The target is the Integrator complex subunit 8-like protein of Dictyostelium discoideum. Its binding site spans helices and loops, mixing charged and polar side chains with a few leucines and prolines. The binder is an antibody Fv.

Target sequence: MNKIFGVKIDSQQKKRQQSNKNLTVFNNGRYLIYIGDIHFDRKFHREALRYYLLGCGLETAFYSDPVKTSVTNSKYLTFLSRRIFDCFYFLRAPMQAIVVSQFFGNLNQTCLVSFKIIQEEYYQLDTNYFQYIWELPLLEILLTTFTKQKDLKKIYLINQIISNPIINENNHPDIRKNFIKNTKHNFWKAISSNYLLQ

Starting binder: VH: QVQLQESGPGLVRPSQTLSLTCTVSGYSISSRYYWSWVRQPPGRGLEWIGYIYYRGNTYYNPSLKSRVTMLRDTSKNQFSLRLSSVTAADTAVYYCAREYDYWSDAFDIWGQGSLVTVSS VL: DIQMTQSPSSLSASVGDRVTITCRASQSISDYLNWYQQKPGKAPKLLIYAASDLQSGVPSRFSGSGSGTDFTFTISSLQPEDIATYYCQQSYSTPYTFGQGTKVEIK

All structures and binding outcomes here are computed, not measured. Binder residues are marked HC (heavy chain) or LC (light chain) and numbered sequentially along each chain; unmarked residues belong to the target. Each mutant is built on and compared with the template, the best design so far.

In the starting model, HC Arg55 forms salt bridges with Glu140 and Glu169, HC Arg32 with Glu135, and HC Glu99 and HC Asp105 with Lys177. HC tyrosines lie against His172, Pro173 and Arg176.

Binding-wise, the HC Asn57Ser + LC Tyr92Trp mutant is predicted to be about unchanged. In CDR-H2, serine keeps the asparagine's hydrogen bond to the Glu169 backbone. In CDR-L3, where tyrosine only grazes Asp174, tryptophan rests against Thr69 and Lys181 and bonds to the lysine through its backbone. The pose shifts and LC Ser93 loses its hydrogen bond to Asp174, so gains and losses may cancel. The template stays.

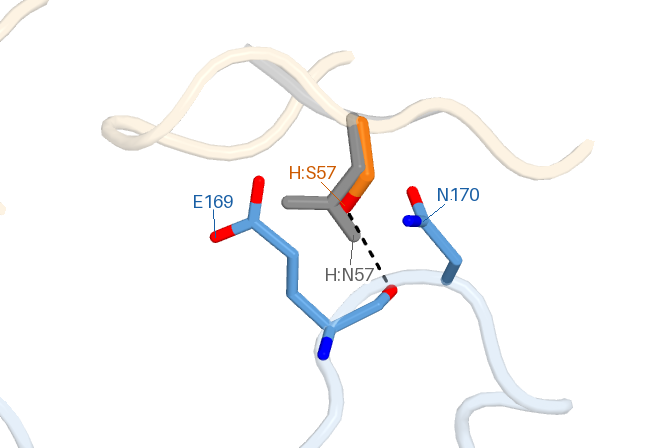
HC Asn57Ser near Glu169 and Asn170, with the old binder laid onto the new pose (old side chain gray, new orange, target residues blue). These views use one predicted model apiece and draw its polar contacts as dashes; the text counts only contacts that most of the models share.

Once HC Asn57Ser + LC Ser91Tyr + LC Tyr92Trp is in the sequence, affinity is expected to stay about the same. LC Tyr91 hydrogen-bonds to Asn73, where serine has no stable contact, LC Trp92 lies against Lys68, and HC Ser57 reaches Asn170. The bond from LC Ser93 to Asp174 is again lost, possibly offsetting these additions, and the mutant is set aside.

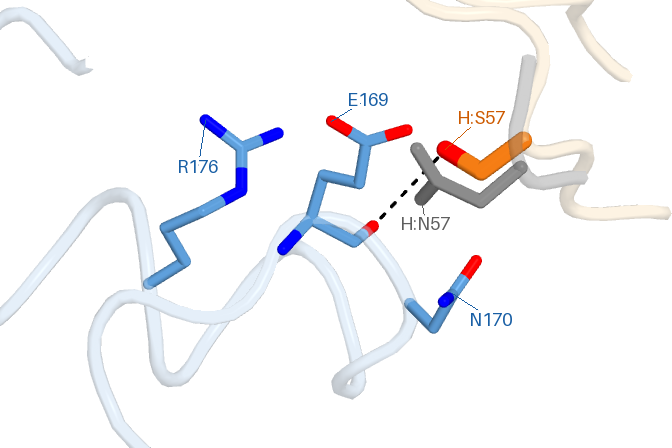
HC Asn57Ser with Glu169, Asn170 and Arg176.

Carrying LC Asp53Glu, the binder forms a modelled interaction that roughly matches the template's. The CDR-L2 aspartate hardly reaches Asn73, whereas the longer glutamate hydrogen-bonds to it and to Gln12, and pairs with Arg16. However, the pose shifts, and Glu169 loses its salt bridge to HC Arg55 and its hydrogen bond to HC Asn57. This apparent trade is not kept.

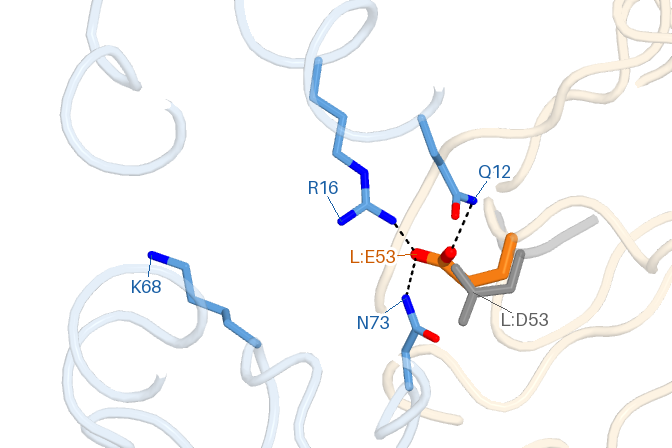
LC Asp53Glu with Gln12, Arg16, Lys68 and Asn73.

In predicted binding, the HC Arg32Asn + HC Asn57Ser mutant is essentially unchanged. Asparagine in CDR-H1 still touches Leu107 but, being neutral, gives up the salt bridge to Glu135. HC Ser57 adds contact with Asn170, which may help compensate. The starting design remains the template.

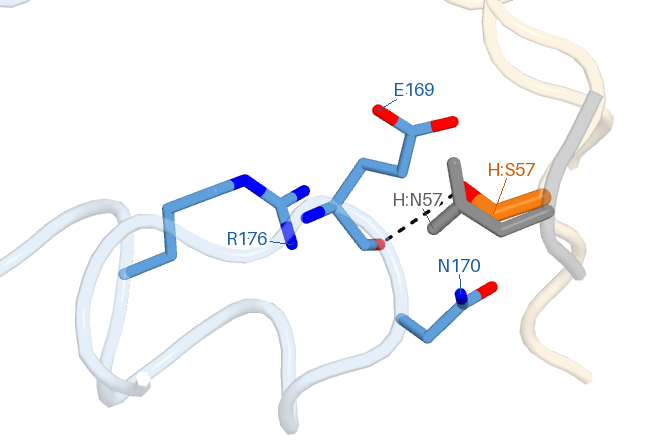
HC Asn57Ser beside Glu169, Asn170 and Arg176.

Once HC Asn57Ser alone is in the sequence, predicted affinity is higher, and this mutant becomes the template. Serine preserves the packing and backbone hydrogen bond at Glu169 and also meets Asn170, suggesting that a small polar residue fits this loop well. Its companion changes in the earlier mutants appear to mask the benefit.

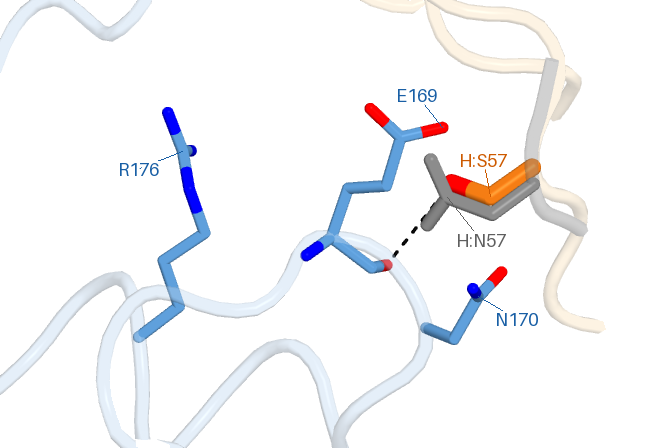
HC Asn57Ser and target residues Glu169, Asn170 and Arg176.

Carrying HC Arg32Leu + HC Trp103Ser + LC Tyr49Asp, the binder is predicted to interact far more weakly than the template. The model cannot place it reliably, so only the old contacts offer clues. Leucine cannot form the Glu135 salt bridge, and serine lacks the CDR-H3 ring that covers Asn73, Ser74, Lys75 and Thr78. The framework residue LC Tyr49 skims that same patch. No single change can be blamed, and none is retained.

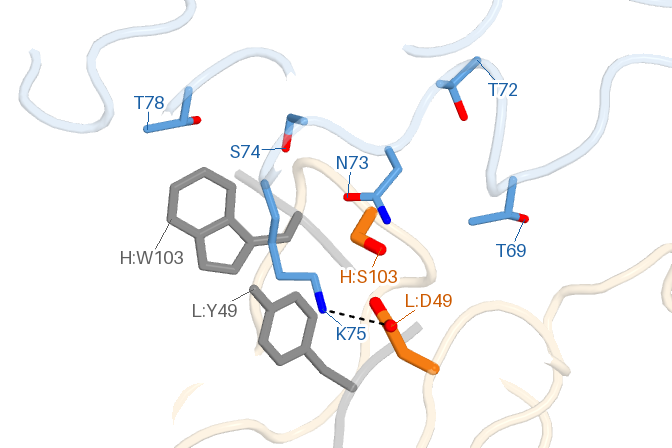
HC Trp103Ser and LC Tyr49Asp with Thr69, Thr72, Asn73, Ser74, Lys75 and Thr78.

Binding-wise, the HC Trp103Tyr + LC Ala50Asp + LC Tyr92Trp mutant is computed to be severely impaired. HC Tyr103 holds Asn73 and Thr78 but loses Ser74 and Lys75, while LC Trp92 only brushes Lys181. LC Asp50 exchanges alanine's marginal contact with Lys68 for one with Asn73, possibly leaving a charge at the interface without a partner. The template stands.

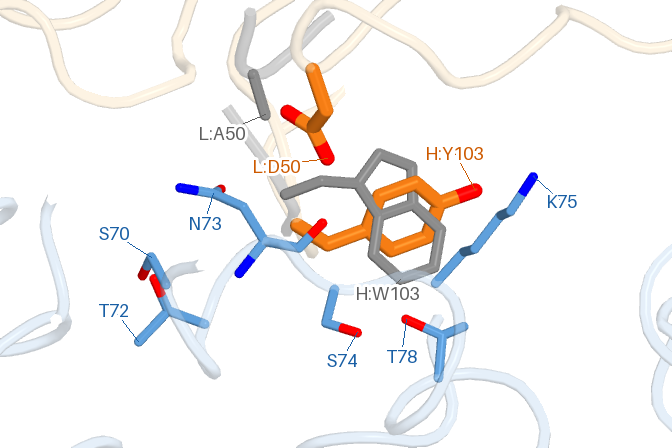
HC Trp103Tyr and LC Ala50Asp with Ser70, Thr72, Asn73, Ser74, Lys75 and Thr78.

With HC Asp105Glu + LC Tyr92Trp in the sequence, affinity is expected to be lower. Glutamate keeps the charge in CDR-H3 but loses the salt bridge to Lys177, suggesting that this pairing depends on aspartate's shorter reach. LC Trp92, like the tyrosine it replaces, makes only glancing contact with Lys181. The pair is dropped.

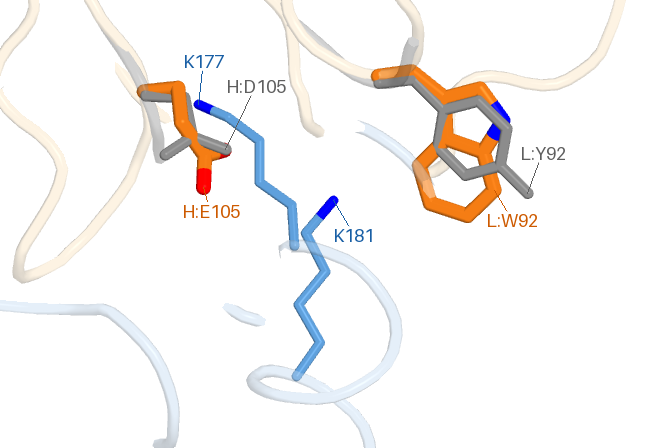
HC Asp105Glu and LC Tyr92Trp with Lys177 and Lys181.

Carrying HC Tyr54Trp + HC Trp103Tyr + LC Tyr92Trp, the binder forms a stronger predicted interaction than the template and replaces it. HC Tyr103 covers Asn73, Ser74 and Lys75, though not Thr78. LC Trp92 now settles against Lys181 and bonds to it through its backbone. HC Trp54 has no persistent contact, whereas tyrosine touches Leu107. Elsewhere, the HC Ser104 backbone and LC Asp31 gain hydrogen bonds to Asn73.

The gain cannot be assigned to one change. Two of them also occur in the severely impaired LC Ala50Asp mutant, which points to harm from that aspartate, help from HC Trp54, or both.

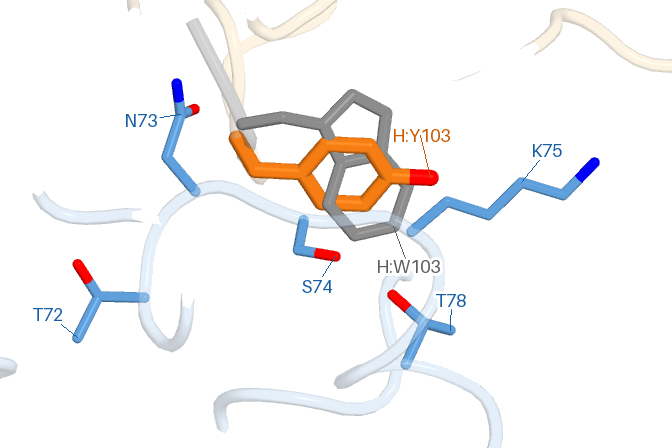
HC Trp103Tyr with Thr72, Asn73, Ser74, Lys75 and Thr78.

In modelled binding, the HC Trp54Tyr + LC Tyr96Trp mutant is greatly impaired, and no reliable pose emerges. The first change restores a tyrosine that earlier templates accommodate. The second removes the hydroxyl of LC Tyr96, a hydrogen-bond partner of Lys177, and adds bulk. It is the likelier cause, although it is not tested alone. The template is kept.

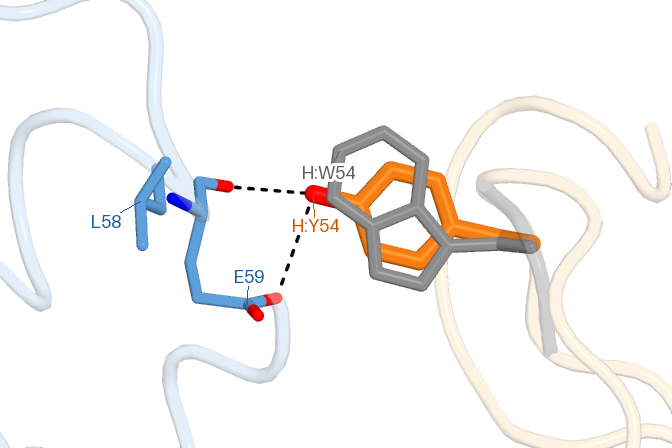
HC Trp54Tyr with Leu58 and Glu59, the old binder laid onto the new pose.

Once HC Ser57Lys is in the sequence, computed affinity is about the same. Lysine retains serine's contact with Glu169 and hydrogen-bonds to its backbone, but forms no salt bridge despite the opposite charges. LC Asp31 and LC Asp53 gain contacts while HC Tyr34 loses its hydrogen bond to Arg176. Serine stays in the template.

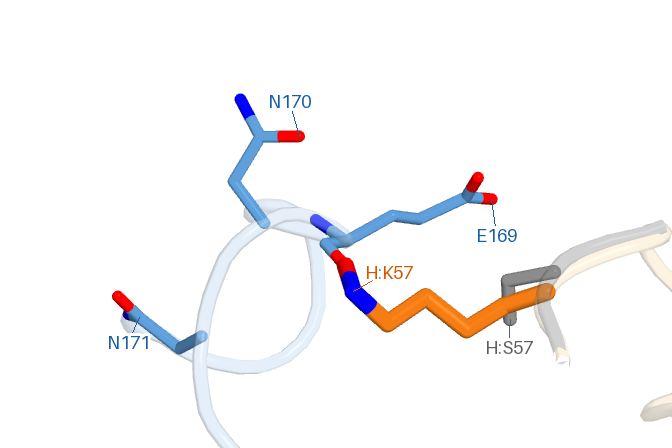
HC Ser57Lys with Glu169, Asn170 and Asn171.

Carrying HC Trp54Tyr + HC Ser104Gly + LC Ser93Arg, the binder is predicted to bind about as well as the template. HC Tyr54 only skims Leu107, Leu136 and Pro137, and HC Gly104 keeps its backbone bond to Asn73. LC Arg93 lies against Asp174 but loses serine's hydrogen bond without gaining a salt bridge. The combination is not adopted.

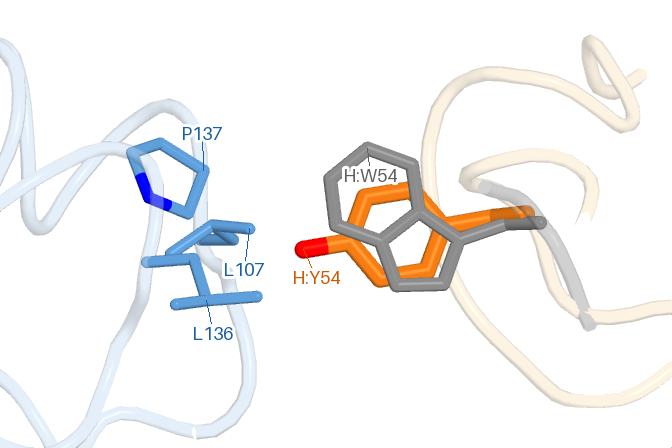
HC Trp54Tyr with Leu107, Leu136 and Pro137.

Binding-wise, the HC Trp54Tyr + LC Ser30Thr mutant is expected to be about unchanged. HC Tyr54 regains Leu107, while threonine in CDR-L1 loses serine's faint contacts with Lys68 and Thr69. The backbone bond from LC Trp92 to Lys181 also disappears. Either aromatic residue seems acceptable at HC position 54, and the template stays.

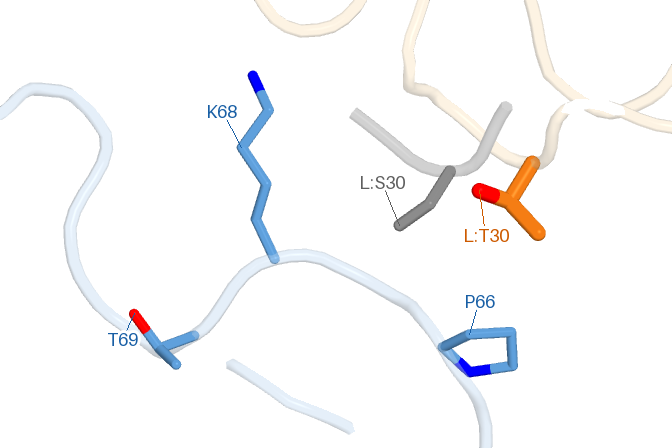
LC Ser30Thr with Pro66, Lys68 and Thr69.

With HC Ser104Gly alone in the sequence, predicted affinity is slightly higher, and the change is kept. The hydrogen bond to Asn73 uses the binder's backbone and so survives removal of the side chain. The contacts do not explain the gain, since some with Gly105 and Leu107 are lost. Glycine may simply let CDR-H3 adopt its bound shape with less strain.

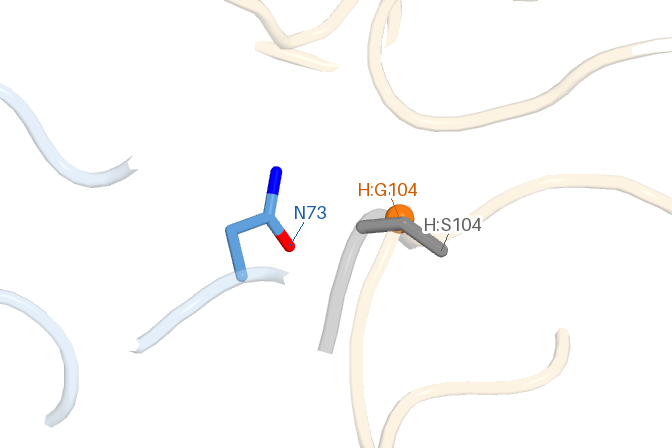
HC Ser104Gly with Asn73.

The best design overall carries HC Tyr54Trp + HC Asn57Ser + HC Trp103Tyr + HC Ser104Gly + LC Tyr92Trp. Its predicted binding is far better than that of the starting design, and its interface is modelled with confidence.

Final binder: VH: QVQLQESGPGLVRPSQTLSLTCTVSGYSISSRYYWSWVRQPPGRGLEWIGYIYWRGSTYYNPSLKSRVTMLRDTSKNQFSLRLSSVTAADTAVYYCAREYDYYGDAFDIWGQGSLVTVSS VL: DIQMTQSPSSLSASVGDRVTITCRASQSISDYLNWYQQKPGKAPKLLIYAASDLQSGVPSRFSGSGSGTDFTFTISSLQPEDIATYYCQQSWSTPYTFGQGTKVEIK

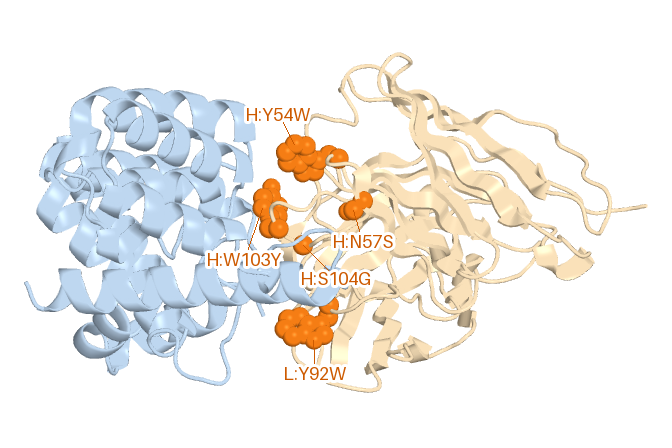
The whole final complex, with the target pale blue, the binder pale orange and the side chains that differ from the start as orange spheres.

Against this target, the predictions favor aromatic packing supported by well-placed charges. HC Tyr34, HC Tyr51, HC Tyr53 and HC Tyr59 cover the surface around Pro173 and Arg176, and HC Tyr102 lies along Gly105 and Asn106. HC Arg32 and HC Arg55 pair with target glutamates. Lys177 is held by HC Glu99, HC Asp105 and LC Tyr96, while LC Ser93 and LC Thr94 hydrogen-bond to Asp174.

Around this core, single changes support serine at HC 57 and, slightly, glycine at HC 104. Tyrosine at HC 103 against the Asn73 to Thr78 patch, tryptophan at LC 92 against Lys181 and tryptophan at HC 54 are favored as a set. The last meets Leu107 and Pro137 in the final model, though tyrosine appears to serve there too.

On the evidence of combined changes, the predictions disfavor lengthening HC Asp105, enlarging LC Tyr96, removing the ring at HC 103, and placing leucine at HC 32 or aspartate at LC 49 or LC 50. New contacts gained at the expense of established ones often bring no predicted benefit.